# Fitting a nanobody to a GNAT acetyltransferase

The target was an acetyltransferase (GNAT) family protein from Actinomycetes: MTKYTLRPLEAADQPKIAQLLTESWGSPRVVIGHGRVMDAAALPGLVASQDGEIVGLLTYYVDGKTAELVTLNAYVAEGGIGTAMLEAMKSIVKELGCERIILMTTNDNTDAIRFYQRRGFHMRELRAGAIEAARAMKPEIPLTGKHGIPIRDELEFELLL

The starting binder was a 126-residue nanobody: QVQLQESGGGLVQAGGSLRLSCAASGNIKKSNAMGWYRQAPGKERELVASIFGKTIKFYADSVKGRFTISRDNAKNTVYLQMNSLKPEDTAVYYCAASQSYGNVYIVGLEENYQYWGQGTQVTVSS

Computed backbone of the complex, before any changes:
């Protein structure tokens, strides 16, 4: 039984969302698919809410016919939150005229790689060493990530809508 | 190497309280999330409570209202305040920590926790 509801991000969420996104990204800003730096909390998105608490967060950016999934986090063990938010995003961006969703993750995040591929995303590009290069400008990026794997590479995935 | 050390377990009468502590040591950078799992004899290990950052907390239904997870200013130490303890809370309690960067983070999935303590026994007598 799901114990959460999904809703769009609202202005009142911004202080908490800014904290959550800074914890996820190490800074309040993100780089999106054109090399553009944006305030992570300014992006449109969805929250999953349970008992007045944010338990899931998705943010995205739309550029023409391409939507970029920027953040997808589930903060509780309740199954299906990530999938539910992704399905809701697909519906939203399809109605906006998008033809594809793209996303980036890092080589150490094998759980994300599995999660997205099981949901129809295909690996589009490997940018070997890109995270090592990015660390020169963003020293908050840790050297070692999930499963003890050095964080080195950026992977791009695509879902055609 | 990263080490997690639990403390505060023990024997307590039903209705009593215990406070568990877990500190991370070694070369870990600050964890995004920490949590407590427990395993009773003959049962699967289950999530009890987790915390992402400073503020996003989750509790299993069986402990909601009785247990409180918190994290101190160092952010690599987590506490579990356990009040109104019941015999069914008897278990080995494990501390777990996750370090992750970027897209897709799912707190509470056991596979997402890279670091685990050795466990501390909590026994609640009737």
């Amino acid at each position: 039984m799901t114990k959460y509801t999904l809703r769009p991000l609202e202005a009142a969420d911004q202080p908490k969302i800014a904290q959550l996104l800074t914890e996820s990204w190490g800074s309040p800003r993100v780089v999106i698919g054109h090399g553009r730096v944006m305030d992570a909390a300014a992006l449109p998105g969805l929250v999953a809410s349970q008992d007045g608490e944010i338990v899931g967060l998705l943010t995205y950016y739309v550029d023409g016919k391409t939507a970029e999934l920027v953040t997808l986090n589930a903060y509780v063990a309740e199954g299906g939150i990530g999938t539910a938010m992704l399905e809701a995003m697909k519906s939203i961006v399809k109605e906006l005229g998008c033809e594809r969703i793209i996303l980036m993750t890092t080589n150490d995040n094998t759980d994300a790689i599995r999660f997205y591929q099981r949901r129809g995303f295909h690996m589009r590009e490997l940018r070997a060493g890109a995270i090592e290069a990015a660390r020169a400008m963003k020293p908050e990026i840790p050297l070692t990530g999930k499963h003890g794997i050095p964080i080195r590479d950026e992977l791009e995935f695509e879902l055609l809508l | 190497q990263v080490q997690l050390q639990e403390s505060g377990g023990g024997l307590v009468q039903a209705g009593g309280s215990l406070r568990l502590s877990c500190a991370a040591s070694g070369n870990i950078k600050k964890s995004n999330a920490m949590g407590w799992y427990r395993q009773a004899p003959g049962k699967e290990r289950e999530l009890v409570a987790s915390i992402f950052g400073k503020t996003i907390k989750f509790y299993a239904d069986s402990v909601k209202g009785r247990f409180t997870i918190s994290r101190d200013n160092a952010k690599n130490t987590v506490y579990l305040q356990m009040n109104s303890l019941k015999p069914e809370d008897t278990a080995v309690y494990y501390c777990a920590a996750s370090q992750s960067y970027g897209n897709v983070y799912i707190v509470g999935l056991e596979e997402n926790y890279q670091y685990w303590g050795q466990g501390t026994q909590v026994t609640v007598s009737s």

Residues are numbered sequentially along each chain, without an antibody numbering scheme. Every structure and binding effect here was computed, and none was measured.

The binder's CDR3 ran along the target strand around L72 and A74, pairing backbone to backbone. On either side, it reached the target's W25, I141 and P142 and the helix carrying A112 and Y116. CDR2 rested against target residues L20, E23, Y75 and V76. Each mutant was built on and compared with the best design so far, called the parent.

## Y105T

There was reason to expect that Y105T would weaken binding. The binder's Y105 had formed backbone hydrogen bonds with the target's L72 and A74, but the mutant could not be placed with confidence. Threonine has the same backbone groups, so the tyrosine's size or shape may have helped hold that pairing.

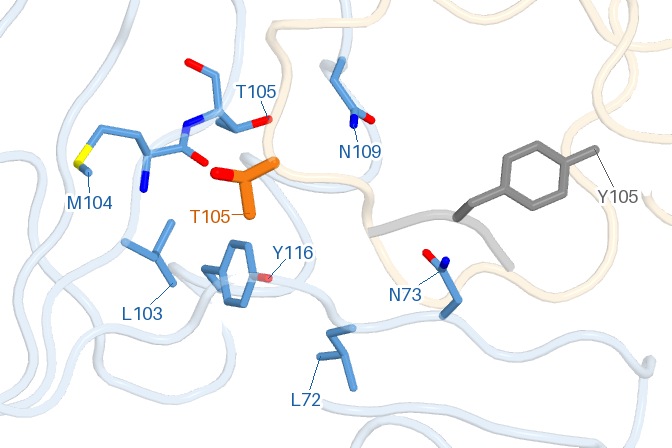
Y105T laid onto the parent's pose near target L72, N73 and Y116, with the old side chain gray, the new one orange and target residues blue. Dashes in these pictures mark polar contacts in a single prediction; only those that persist from model to model count as bonds in the text.

## G102S/N112L

The takeaway for G102S/N112L was that predicted binding deteriorated. In the parent's CDR3, G102 had shared a backbone hydrogen bond with target S24, and N112 had hydrogen-bonded to target K146. No reliable pose emerged. Serine might crowd a spot suited to glycine, and leucine's side chain cannot hydrogen-bond, so either could have been responsible.

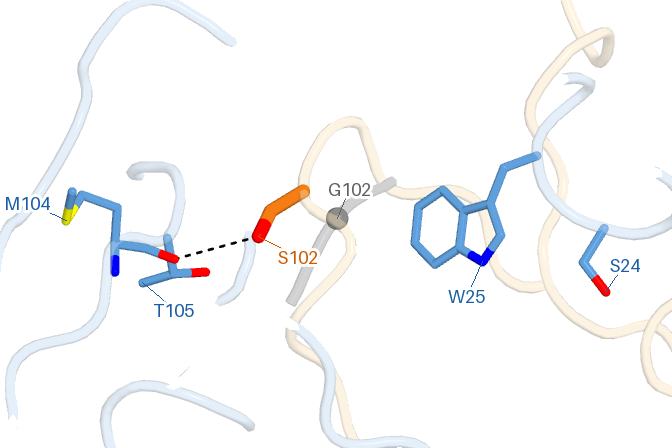
G102S beside target S24 and W25.

## N103F/G108H

With N103F/G108H, the binder's engagement with the target was predicted to suffer. Its N103 had hydrogen-bonded to the backbone of target V70, while G108 only grazed target A77. Both CDR3 swaps added bulk, and phenylalanine removed a polar group, but the pose was too uncertain to show which mattered.

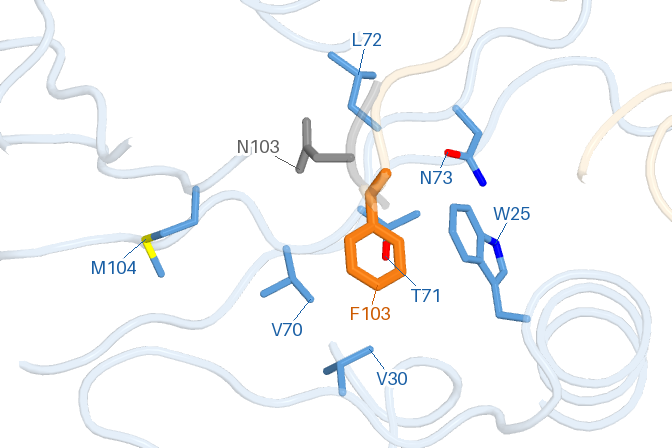
N103F near target W25, V70 and L72.

## F58W/Y101W

Modelled binding improved after F58W/Y101W. In CDR2, F58 had rested on target V76. W58 also covered A77 and hydrogen-bonded to E78. In CDR3, W101 kept the tyrosine's packing against target W25, I141 and P142, trading a hydrogen bond to K138 for one to the W25 backbone. Elsewhere, binder V107 reached target V76, while binder I56 and S100 lost packing.

Tryptophan offers a broad face and a hydrogen-bond donor, which plausibly suited both patches, though neither swap could be credited alone. This mutant became the parent.

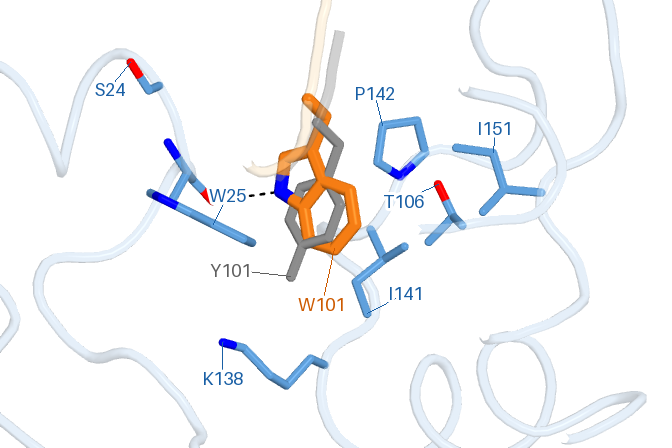
Y101W among target W25, K138, I141 and P142.

## Q114E

Introducing Q114E left the predicted affinity about where it was. The binder's Q114, late in CDR3, had only brushed target K146 and H147. Glutamate packed against both, formed a salt bridge with K146 and hydrogen-bonded to the H147 backbone. Perhaps these bonds only repaid the cost of pulling charged groups away from water. The parent stayed.

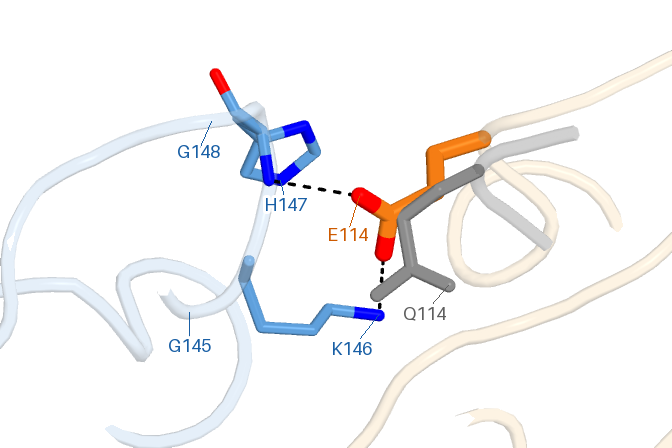
Q114E beside target K146 and H147.

## V104L/E111D

In silico, V104L/E111D was on par with the parent. The binder's V104 had touched target A112 and Y116, whereas leucine touched L72, A112 and F115, shifting its hydrophobic coverage. At binder position 111, aspartate kept the salt bridge to target R114 and met H147, but sat near the like charge of the target's own D111. Gains and costs may have cancelled, and neither swap was kept.

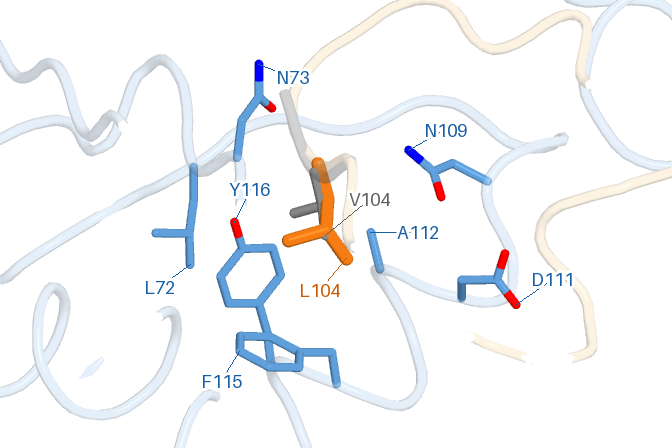
V104L near target L72, A112, F115 and Y116.

## S31Y/W58Q

Weaker binding was expected from S31Y/W58Q. Binder position 31, in CDR1, made no lasting target contact with either side chain. Q58 still lay against target V76 and A77, but exchanged the hydrogen bond to E78 for one to the A77 backbone. The binder's I106 and V107 also lost packing on target A74 and V76, respectively. Losing the large ring seemed the likelier cause, although it was not isolated.

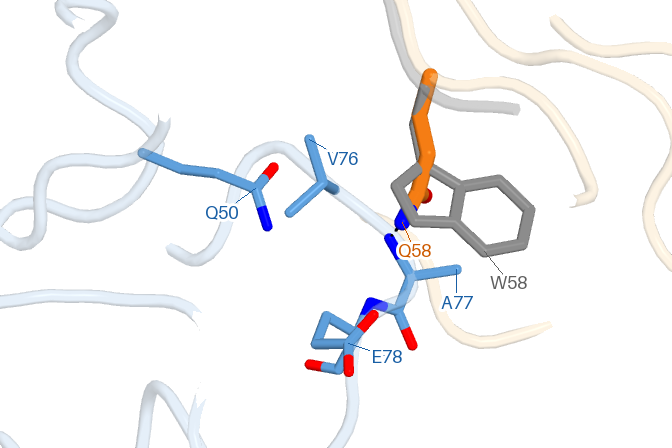
W58Q beside target V76, A77 and E78.

## S31D/S100M

For S31D/S100M, the computed verdict was poorer binding. Binder position 31 again stayed clear of the target. In CDR3, S100 had skimmed target S24 and K146, and methionine made similarly faint contact with S24, W25 and N73. These contacts did not explain the decline.

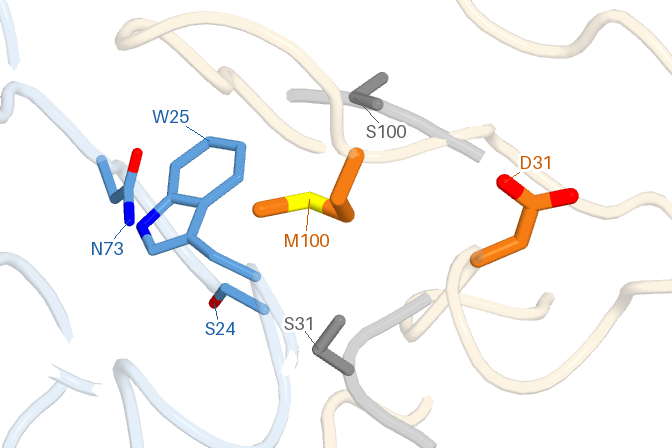
S31D/S100M with target S24, W25 and N73, the old binder laid onto the new pose.

## G108Y/Q114D

A binder carrying G108Y/Q114D looked likely to preserve its engagement with the target. Its Y108 packed against target V76 and A77, which glycine had hardly reached. Its D114 made a salt bridge with target K146 and a hydrogen bond to the H147 backbone. However, binder I106 and V107 lost packing on target A74 and V76, so new contacts may simply have replaced old ones. The parent was retained.

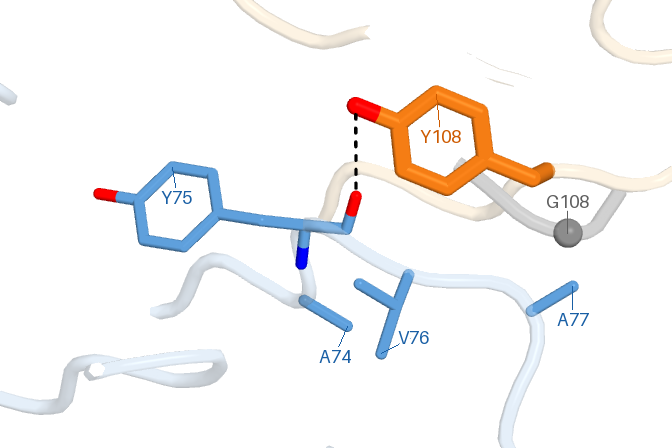
G108Y beside target V76 and A77.

## W101Y/G108W

Predicted binding deteriorated after W101Y/G108W. The pose shifted, and the binder's restored Y101 lay against target P142, K146 and I151, without the tryptophan's contacts to W25 and I141. The binder's W108 found no stable partner, and its neighbor V107 lost target V76. Either the smaller ring at 101 or the added bulk at 108 could have unsettled the loop.

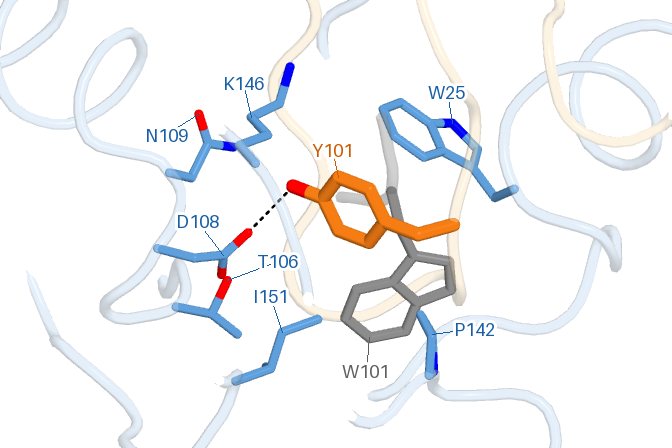
W101Y near target W25, P142, K146 and I151.

## I106F

Introducing I106F raised the predicted affinity. The binder's I106, in CDR3, had packed against target A74 and F115. Phenylalanine kept both and added L72 and G82, apparently filling more of the hydrophobic space between the strand and nearby helices. Farther along the loop, binder L109 and E111 gained packing on target D111 and H147, respectively. I106F joined the two tryptophans in the new parent.

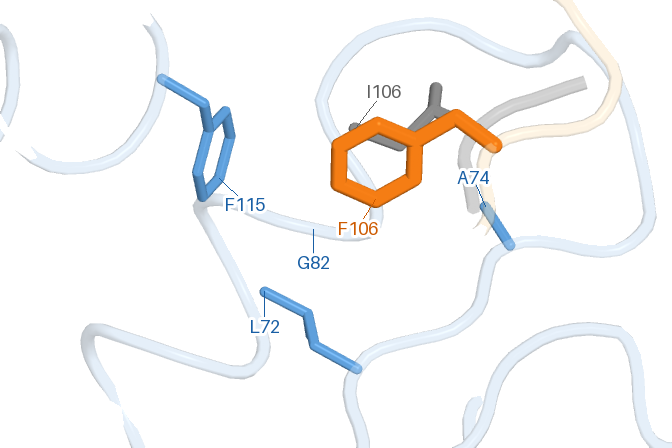
I106F among target L72, A74, G82 and F115.

## G108F

The computed affinity of G108F declined relative to the parent. Where the binder's glycine had grazed target A77, phenylalanine packed on Y75. Binder W101 and G102 gained hydrogen bonds, but N103 lost its backbone pairing with target L72. A ring here may compete with neighboring contacts, as the earlier tyrosine and tryptophan mutants also suggested.

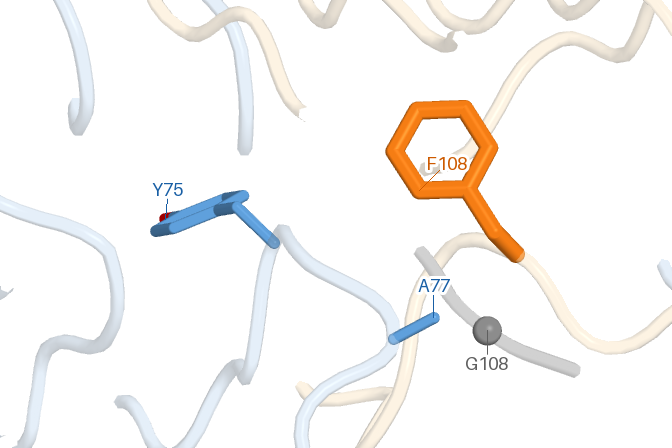
G108F beside target Y75 and A77.

## N103L/V104I

There was reason to expect that N103L/V104I would make binding neither stronger nor weaker. The binder's L103 kept the backbone pairing with target L72 and replaced asparagine's hydrogen bond to the target M104 backbone with packing on W25 and V30. Binder I104 touched target A112 and Y116, just as valine had, while F106 lost target G82. A polar side chain thus seemed dispensable at 103, but the parent stood.

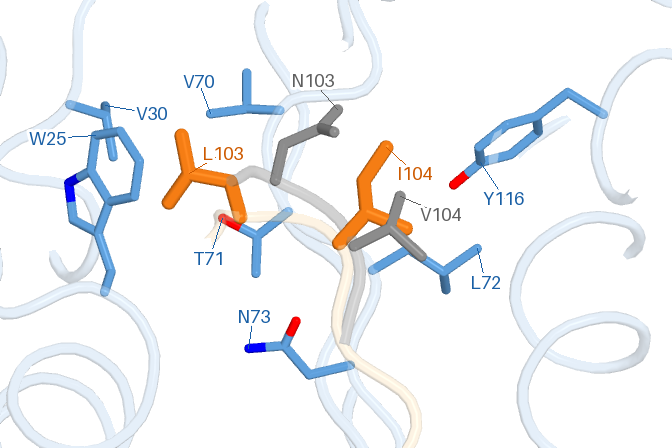
N103L/V104I near target W25, V30, L72 and Y116.

## W58Y/Y105V

The takeaway for W58Y/Y105V was a drop in predicted binding. The binder's Y58 still covered target V76 and A77 but lacked the hydrogen bond to E78. Its V105 scarcely reached target L72, N73 and A74, all of which Y105 had hydrogen-bonded through its backbone. Binder V107 lost its pairing with A74 too. Together with Y105T, this suggested that small, branched side chains at 105 support the pairing poorly, though W58Y may have contributed.

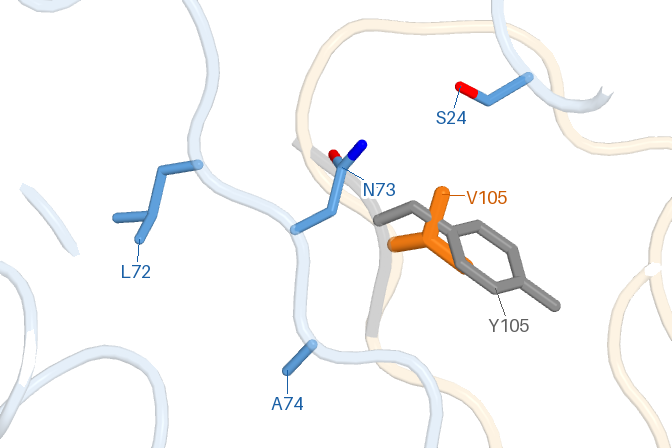
Y105V beside target L72, N73 and A74.

## F106V

If the binder took on F106V, its engagement would likely be impaired. Of the phenylalanine's partners on the target, L72, A74, G82 and F115, valine kept only A74. Binder L109, E111 and N112 lost contacts as well. Valine, isoleucine and phenylalanine together suggested that this site rewards a side chain large enough to span it.

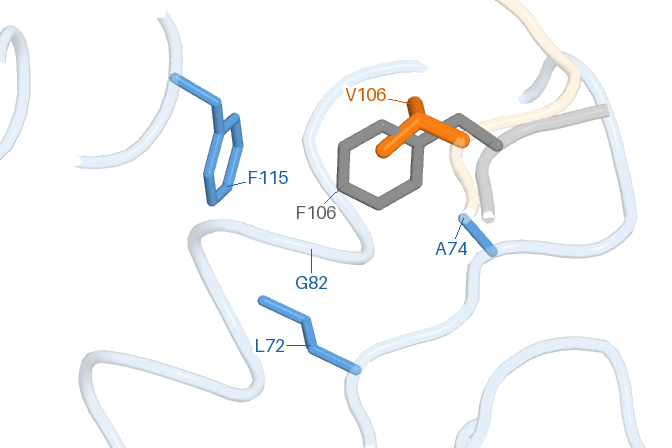
F106V among target L72, A74, G82 and F115.

## V104F/Q114E

Modelled binding improved after V104F/Q114E. The binder's F104 kept valine's contacts with target A112 and Y116 and added L72, D111 and F115, covering what valine and leucine had each covered only in part. Binder E114 hydrogen-bonded to the target H147 backbone, where glutamine had made no lasting contact. Since Q114E alone had been neutral on an earlier parent, F104 probably supplied most of the gain. Both swaps were kept.

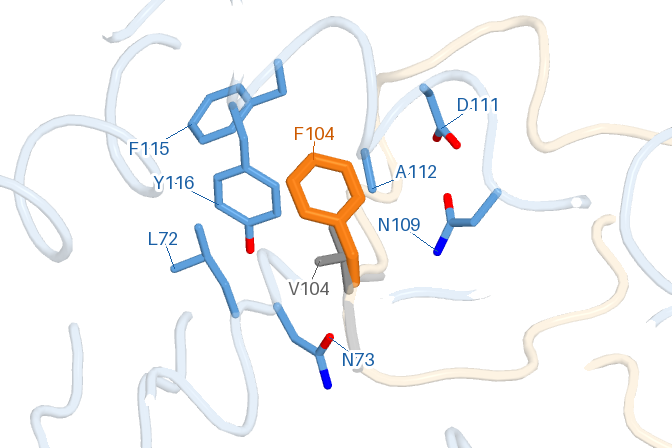
V104F among target L72, D111, A112, F115 and Y116.

## The resulting design

The best design carried F58W/Y101W/V104F/I106F/Q114E. It was predicted to bind far better than the starting nanobody, with a confidently modelled interface.

Its sequence was: QVQLQESGGGLVQAGGSLRLSCAASGNIKKSNAMGWYRQAPGKERELVASIFGKTIKWYADSVKGRFTISRDNAKNTVYLQMNSLKPEDTAVYYCAASQSWGNFYFVGLEENYEYWGQGTQVTVSS

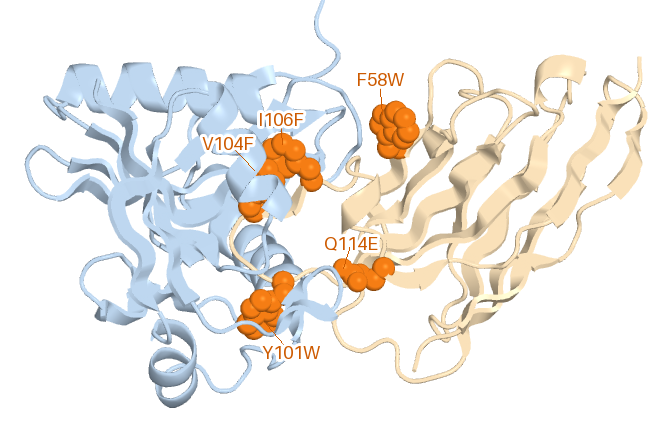
The final complex, with the target pale blue, the binder pale orange and the changed side chains as orange spheres.

## What this target wants

The predictions favored a CDR3 whose residues 103, 105 and 107 paired through their backbones with the target's L72 to A74 strand, flanked by large aromatic side chains. Phenylalanine suited binder position 106, against target L72, A74, G82 and F115, and probably position 104, against the A112, F115 and Y116 helix. Tryptophans were favored as a pair, with 101 on target W25, I141 and P142, and 58 on target V76, A77 and E78.

The models also favored keeping the binder's Y105 and, less certainly, G102 and N112. Position 103 tolerated leucine as well as asparagine, at least alongside V104I. An acid at 114 could bond to target K146 or H147, but glutamate alone brought no clear predicted benefit.

The swaps to avoid, on this evidence, were those that shrank binder positions 105 or 106 or put a ring at 108, where no mutant beat its parent. Position 31 offered no steady contact. Extra contacts did not guarantee better predicted binding, and the clearest gains came from enlarging side chains that already sat on hydrophobic patches.